Ranking antibody Fv variants against a DUF2750 domain-containing protein

The target is a DUF2750 domain-containing protein from Paenibacillaceae.

Target sequence: MNKKEFEAVIKLPANVRYEYFIKKVADYEEVWGLYDNGWAVTSDPNGDLLLPFWPKKEFAEACAIEEWKNYNAESIDLSGFIEEFLPQLKKDGIKPSIFFNNDDSAVLEVNTLIEDIETEFEKY

Starting Fv, numbered sequentially along each chain: VH: EVQLVQSGAEVKKPGASVKVSCKASGYIFDSDIFHWVRQAPGQGLEWIGGINPGLDLEIYRRKFQGRVTMTADTSTSTVYMELSSLRSEDTAVYYCARVENNALAYWGQGTLVTVSS VL: DVQVTQSPSSLSASVGDRVTITCRSSQSVDPSSGVTLLSWYLHKPGKAPQLLIYEISNRASGVPDRFSGSGSGTDFTLTISSLQPEDFATYYCMQVRGMRLTFGQGTKVEIK

The predicted pose of the binder on its target:
Amino acid sequence: MNKKEFEAVIKLPANVRYEYFIKKVADYEEVWGLYDNGWAVTSDPNGDLLLPFWPKKEFAEACAIEEWKNYNAESIDLSGFIEEFLPQLKKDGIKPSIFFNNDDSAVLEVNTLIEDIETEFEKY
Amino acid sequence: EVQLVQSGAEVKKPGASVKVSCKASGYIFDSDIFHWVRQAPGQGLEWIGGINPGLDLEIYRRKFQGRVTMTADTSTSTVYMELSSLRSEDTAVYYCARVENNALAYWGQGTLVTVSS
Amino acid sequence: DVQVTQSPSSLSASVGDRVTITCRSSQSVDPSSGVTLLSWYLHKPGKAPQLLIYEISNRASGVPDRFSGSGSGTDFTLTISSLQPEDFATYYCMQVRGMRLTFGQGTKVEIK
Repeated sequence: MNKKEFEAVIKLPANVRYEYFIKKVADYEEVWGLYDNGWAVTSDPNGDLLLPFWPKKEFAEACAIEEWKNYNAESIDLSGFIEEFLPQLKKDGIKPSIFFNNDDSAVLEVNTLIEDIETEFEKY
Repeated sequence: EVQLVQSGAEVKKPGASVKVSCKASGYIFDSDIFHWVRQAPGQGLEWIGGINPGLDLEIYRRKFQGRVTMTADTSTSTVYMELSSLRSEDTAVYYCARVENNALAYWGQGTLVTVSS
Repeated sequence: DVQVTQSPSSLSASVGDRVTITCRSSQSVDPSSGVTLLSWYLHKPGKAPQLLIYEISNRASGVPDRFSGSGSGTDFTLTISSLQPEDFATYYCMQVRGMRLTFGQGTKVEIK
């Protein structure tokens, strides 16, 4: 991905970056997180736990700063993400945070995220 | 001032395709989002799909998936919607709209598409 | 899929009346999520729809103070404090989720 395209994507509103995520994850069948002896987790102002995910490695790497500077971008295959990872997040009370850009992200319920990904995947 | 000017009315036979244009009066930015919405006679507003022209990012309502294509030409500040395999129930006024603050702030004047034998 | 239901489907009112239209979504609208928002539109025959309220409660530019929006979770309300002759129209709520839009079925406000 060239620098101009990268800069355009990260400037999109969170809801649009969410749709970009859905399309790219369904297309490439992988999801990215930040990992350092455990997946990166943060909290929102209400204290709810959030786990961030990205559609491509370089977007995750751009967020490996400050408290996450020692984290590495690691991929999760799509089937494992839907069938195992997200169900476990729901059980643990952790919400997926989609496509954080060092400003904001899209935060939603696990079941909604699964439904959106499965709907997009049906086009292939 | 943002203006959206759409192409003129179309009369089509079932099975044909129609392509409606929507020209913005100003520059289309990389972050701009356009949507297409229609209203059939006696019905409410119905969302068809949306596009970000700068990234060629498009999304369609499921019932239109496979029949609709949205494209853009940023050099002419124009977005397009093409609907294929037309049916009589596709008779409607078709609107383009431009997003501001996650709402449809600017609307084109509408394009009547009539599908009849 | 998100379902958005308005109530009532139609109403008759006189100039000066207070009008309340409700909108219920099958999915919660949380502005802090970054994913979902709700807006209100006015539509008259032969004209393009017009944005009235964005982000639940903010009036669009040029919209009179008599229009207000409120609500949270799944339940939202558009209020017209004193109906004017130009307000006889069909009103729609619309929920954004990602780039996907869902309109309510509309509420027709007719002159009594």

Every structure and outcome here comes from a model's prediction, not from an experiment.

The first mutant changes M to R at VL position 99, in CDR-L3. Against the starting design, the computed outcome is strongly negative for binding. The methionine rests against target V16 and E19 and makes a backbone hydrogen bond to E19. Arginine might look like a partner for that glutamate, but the mutant cannot be placed reliably on the target. Losing a nonpolar contact is a plausible cause. The start remains the incumbent, meaning the best design so far.

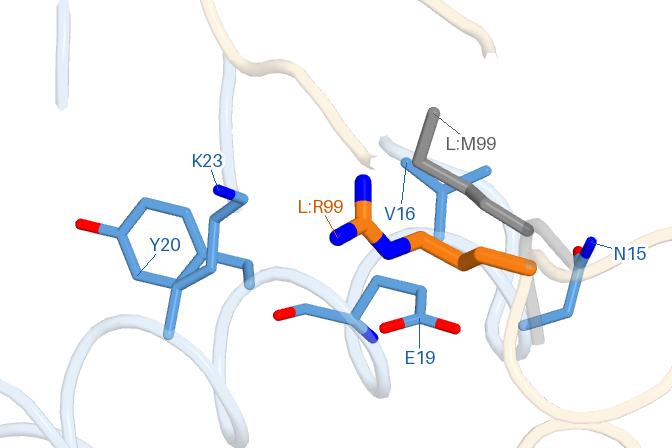
M to R at VL position 99, laid onto the earlier pose, with the old side chain in gray, the new one in orange and target residues including V16 and E19 in blue. Each close-up shows one of several predicted models, with close polar atoms joined by dashes; the text follows the consensus of the predictions, so the two can differ.

Next door, G to K at VL position 98 sends predicted binding sharply downward. The glycine makes a backbone hydrogen bond to target N15, and again the mutant has no dependable pose. A long, charged side chain may be hard to accommodate where the loop backbone comes so close to the target. Glycine stays.

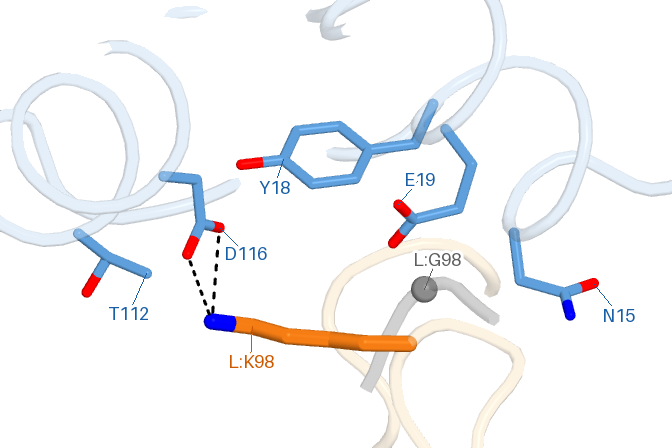
G to K at VL position 98, with target N15, Y18 and E19.

The modelled effect of V to L at VL position 35, in CDR-L1, is strongly positive. Valine touches target A106, whereas leucine also reaches Y18 and L108. The extra carbon seems to let it span a hydrophobic patch between a target helix and the neighboring loop. This mutant becomes the incumbent.

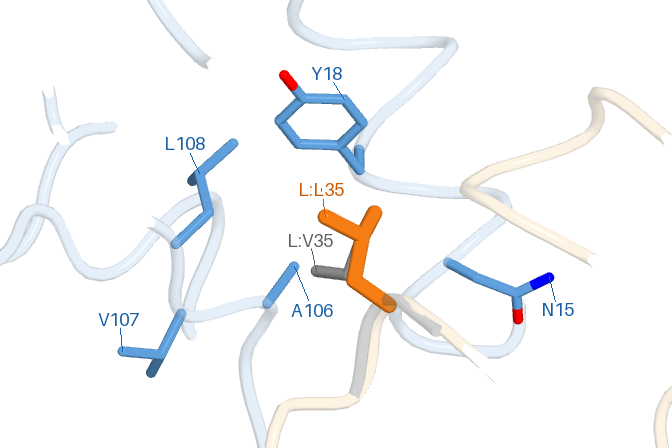
V to L at VL position 35, with target Y18, A106 and L108.

Pairing L to V at VH position 55 (CDR-H2) with N to L at VH position 102 (CDR-H3) is flagged as a predicted affinity gain. VH V55 keeps the contacts with target A8 and V9 but gives up L12. VH L102 settles against target N15, which the asparagine only grazes in the incumbent. A better fit at either site could be responsible, and both changes are carried forward.

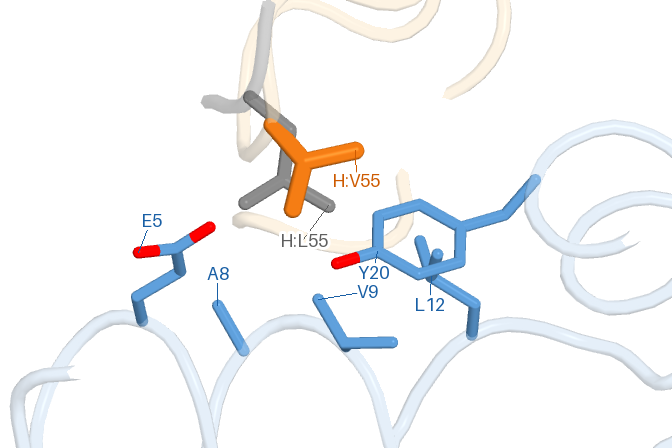
L to V at VH position 55, with target A8, V9 and L12.

With L to E at VH position 57, in CDR-H2, the binder is predicted to underperform the incumbent by a wide margin. Leucine lies against target Y20 and K23, while glutamate forms salt bridges with K23 and K24. Meanwhile, VH V55 loses target A8 and VH I59 loses target E19. Surface salt bridges compete with water, and these apparently cannot repay the lost packing. Leucine is retained.

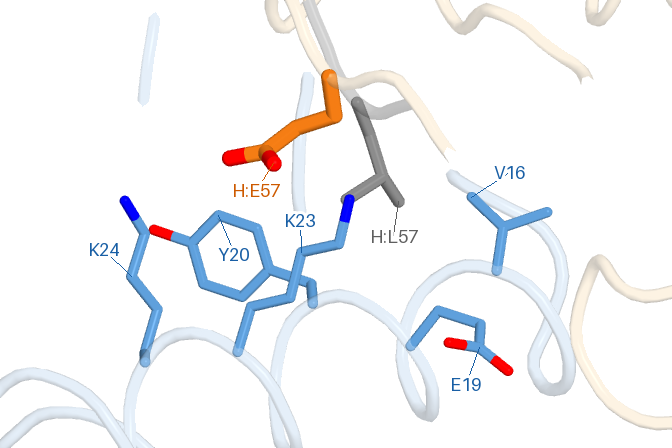
L to E at VH position 57, with target Y20, K23 and K24.

For L to H at VH position 102, the computed outcome is strongly negative. Histidine only brushes target N15, where leucine sits snugly. CDR-L1 also loosens: VL S33 and G34 lose their backbone hydrogen bonds to target V107 and N15, and VL L35 leaves target Y18. New contacts appear from VH E58, VH Q65 and VL P31 to target K23, K123 and L108, respectively. The polar ring seems to shift the Fv into a poorer fit, and the incumbent stands.

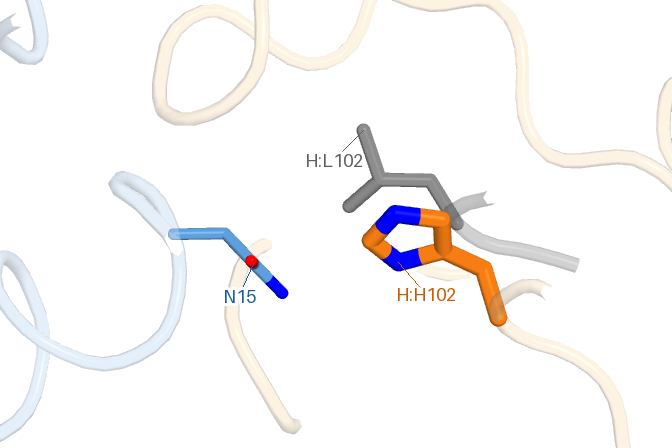
L to H at VH position 102, with target N15.

Changing R to Y at VL position 97, in CDR-L3, moves predicted binding upward. Arginine forms a salt bridge with target D116. Tyrosine hydrogen bonds to the same aspartate and packs against both it and target T112. The ring probably helps by adding contact surface while its hydroxyl still gives the acid a partner. This is the new incumbent.

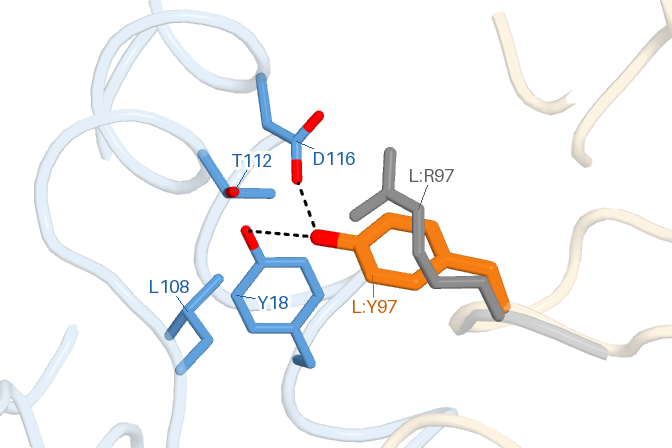
R to Y at VL position 97, with target T112 and D116.

The expected effect of R to D at VL position 100, also in CDR-L3, is strongly negative. The arginine sits near target K123, so reversing its charge looks attractive on paper, yet the mutant yields no trustworthy pose. The contacts do not explain this, although target E19 is also nearby and could repel an aspartate. Arginine stays.

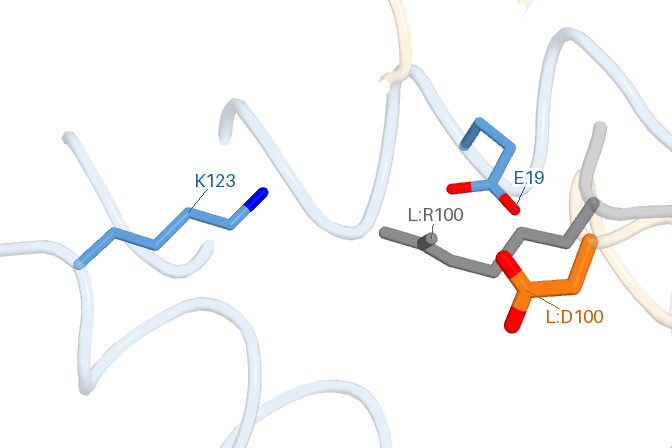
R to D at VL position 100, laid onto the earlier pose, with target E19 and K123.

S to A at VH position 31, in CDR-H1, registers as making little difference to predicted affinity. Serine skims target K11, L12 and P13, and alanine skims only L12, while VH V55 regains contact with that leucine. The hydroxyl seems to contribute little at this edge of the interface. The change is not carried forward.

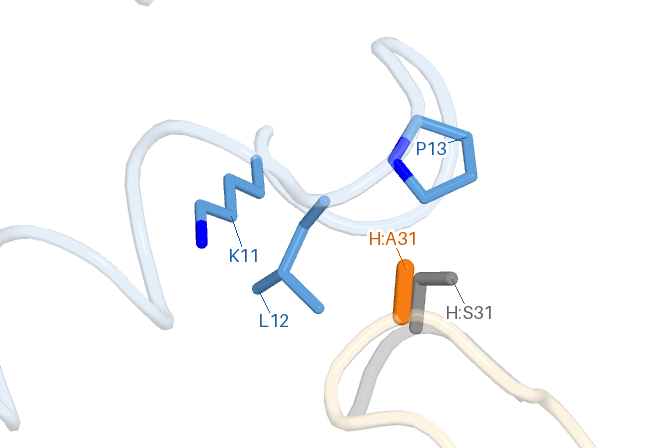
S to A at VH position 31, with target K11, L12 and P13.

With Y to V at VL position 97, the modelled binder falls far behind the incumbent. The hydrogen bond to target D116 and the packing against T112 and D116 disappear, leaving a glancing contact with E19. VH V55 picks up target L12, evidently without making up the difference. Valine is probably too short for this site and has no hydroxyl to offer, so tyrosine remains.

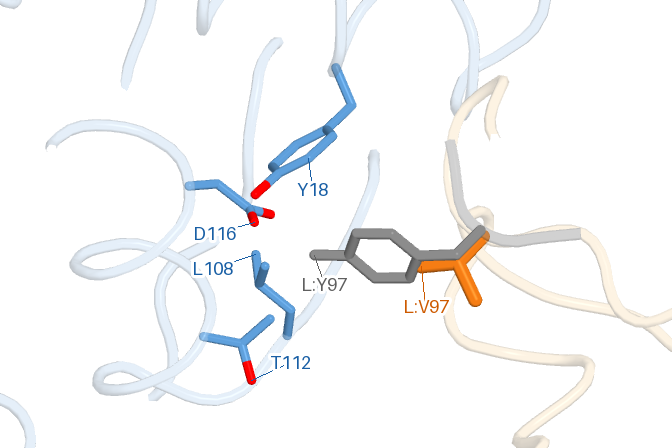
Y to V at VL position 97, with target T112 and D116.

Combining S to M at VH position 31 with G to H at VL position 98 computes as strongly negative for binding. VH M31 leans on target K11. VL H98 keeps the backbone bond to target N15, packs against Y18 and hydrogen bonds to E19, and VH I33, V55 and L57 gain contacts too. However, VL Y97 loses target T112, and VL M99 loses its backbone bond to target E19. Crowding in CDR-L3 would fit the earlier lysine result, but neither change is tested alone. Both are dropped.

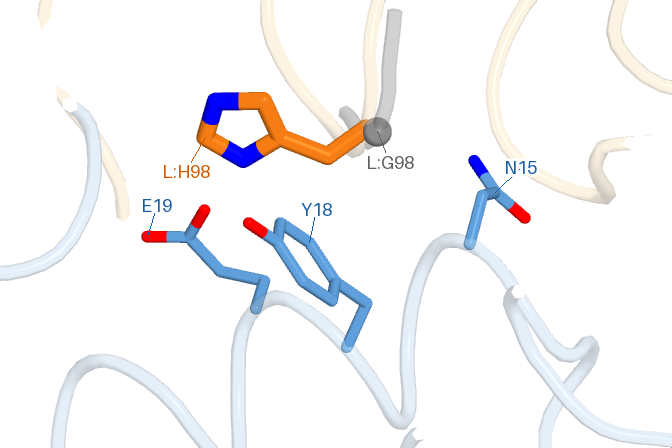
G to H at VL position 98, with target N15, Y18 and E19.

Going back from L to V at VL position 35 moves predicted binding downward. In this background valine touches the same target residues as leucine, Y18, A106 and L108, so the list of partners does not explain the loss. Leucine may simply fill the space more closely. It is favored in both comparisons and stays.

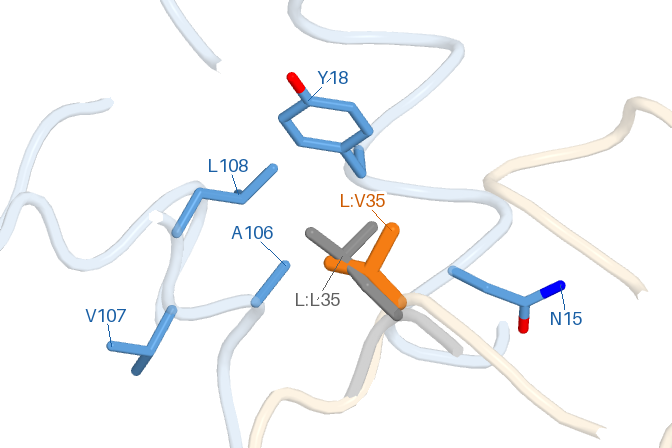
L to V at VL position 35, with target Y18, A106 and L108.

The predicted effect of N to V at VH position 52, in CDR-H2, is positive. Asparagine hardly reaches target L12 and V16, while valine nestles against L12. Around it, VH I33 gains target P13, VH V55 gains target Y20, and VH E58 makes a backbone hydrogen bond to target K23. In exchange, VH L102 loses target N15 and VL Y97 loses target T112. A compact nonpolar residue seems to suit this hydrophobic surface better than an amide. The mutant takes over as incumbent.

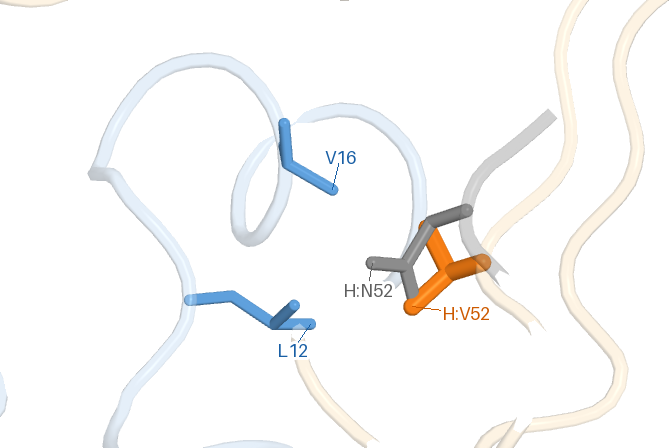
N to V at VH position 52, with target L12 and V16.

G to A at VL position 34 together with L to Y at VL position 35 is flagged as a predicted affinity loss. Alanine preserves the backbone bond to target N15, and tyrosine keeps target Y18 and L108 while trading A106 for V107. Farther away, VH E58 loses its bond to target K23 and VL M99 loses target V16. Added bulk from either change may tilt the Fv, and neither is kept.

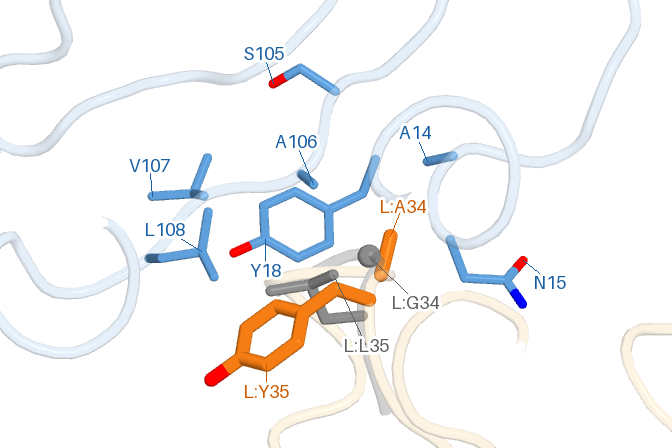
G to A at VL position 34 and L to Y at VL position 35, with target N15, Y18, V107 and L108.

With V to L at VH position 52 and Y to M at VL position 97, the binder is expected to do far worse than the incumbent. VH L52 still meets target L12, but VL M97 gives up target D116 and finds no stable partner. VH I33, V55 and L57 lose target P13, A8 and Y20, respectively. Removing the tyrosine is a reasonable suspect given the valine result there, though the larger leucine could also disturb its neighbors. The incumbent holds.

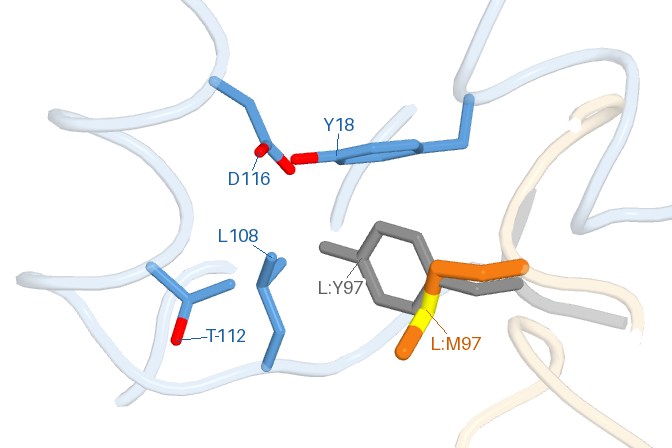
Y to M at VL position 97, with target T112 and D116.

For V to F at VH position 55, the computed outcome is negative. Phenylalanine keeps target A8 and V9 but exchanges Y20 for L12, and VH L102 loses a contact with target P13. The ring may be too bulky to seat as valine does, and it is not adopted.

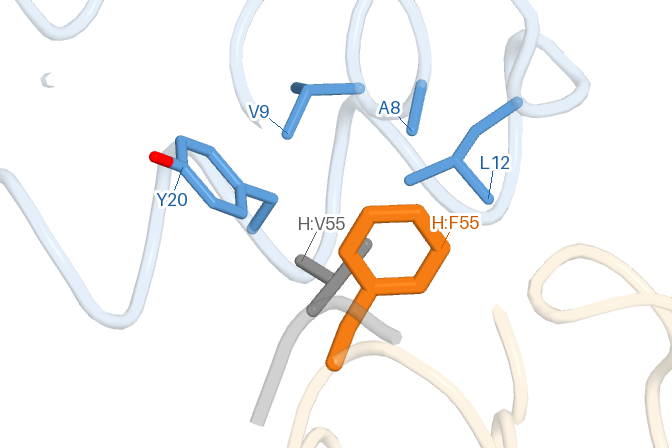
V to F at VH position 55, with target A8, V9, L12 and Y20.

I to V at VH position 33, in CDR-H1, leaves predicted binding about level. Isoleucine covers target P13 and V16, whereas valine only just reaches V16, and VH L102 switches from target P13 to N15. Either that packing matters little or the rearrangement offsets its loss. Isoleucine stays.

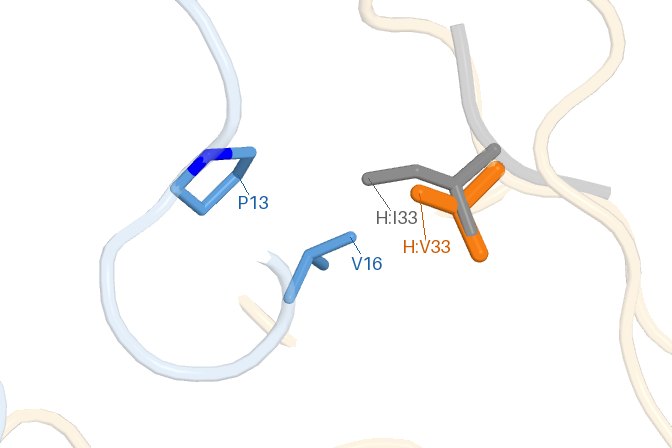
I to V at VH position 33, with target P13 and V16.

The best design overall carries N to V at position 52, L to V at position 55 and N to L at position 102 in VH, plus V to L at position 35 and R to Y at position 97 in VL. It is predicted to bind far better than the start, and its interface is modelled with confidence.

Final sequence: VH: EVQLVQSGAEVKKPGASVKVSCKASGYIFDSDIFHWVRQAPGQGLEWIGGIVPGVDLEIYRRKFQGRVTMTADTSTSTVYMELSSLRSEDTAVYYCARVENLALAYWGQGTLVTVSS VL: DVQVTQSPSSLSASVGDRVTITCRSSQSVDPSSGLTLLSWYLHKPGKAPQLLIYEISNRASGVPDRFSGSGSGTDFTLTISSLQPEDFATYYCMQVYGMRLTFGQGTKVEIK

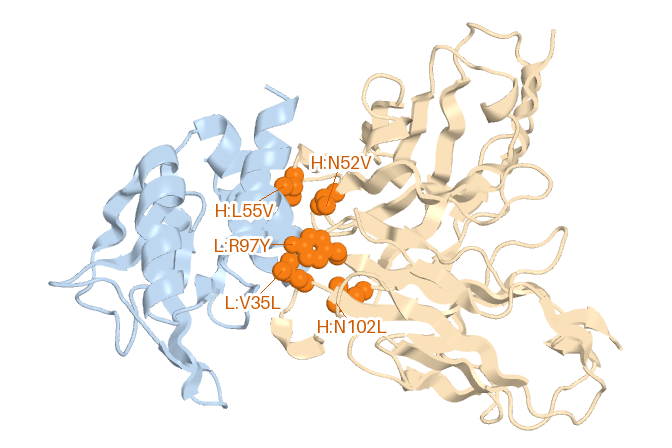
The whole final complex, with the target in pale blue, the binder in pale orange and side chains that differ from the start as orange spheres.

The predictions favor medium-sized aliphatic residues over much of this site. In VH, V52 covers target L12, V55 covers target A8, V9 and Y20, and L57 lies along target Y20 and K23. VH L102 ends up against target P13 and is much preferred to histidine, although its original gain cannot be separated from that of VH V55. VH positions 31 and 33 each tolerate a slightly smaller side chain.

In VL, the predictions favor leucine at 35 across target Y18, A106 and L108, tyrosine at 97 to pack against and hydrogen bond with target D116, and methionine at 99 against target V16 and E19. Small residues supply the backbone hydrogen bonds, from VL S33 to target V107 and from VL G34 and G98 to target N15.

On the same computed evidence, avoid large side chains at VL 98, phenylalanine at VH 55 and a short nonpolar residue at VL 97. Be wary, too, of adding a charge just because the opposite one lies nearby on the target: glutamate at VH 57, arginine at VL 99 and aspartate at VL 100 all bring large predicted losses.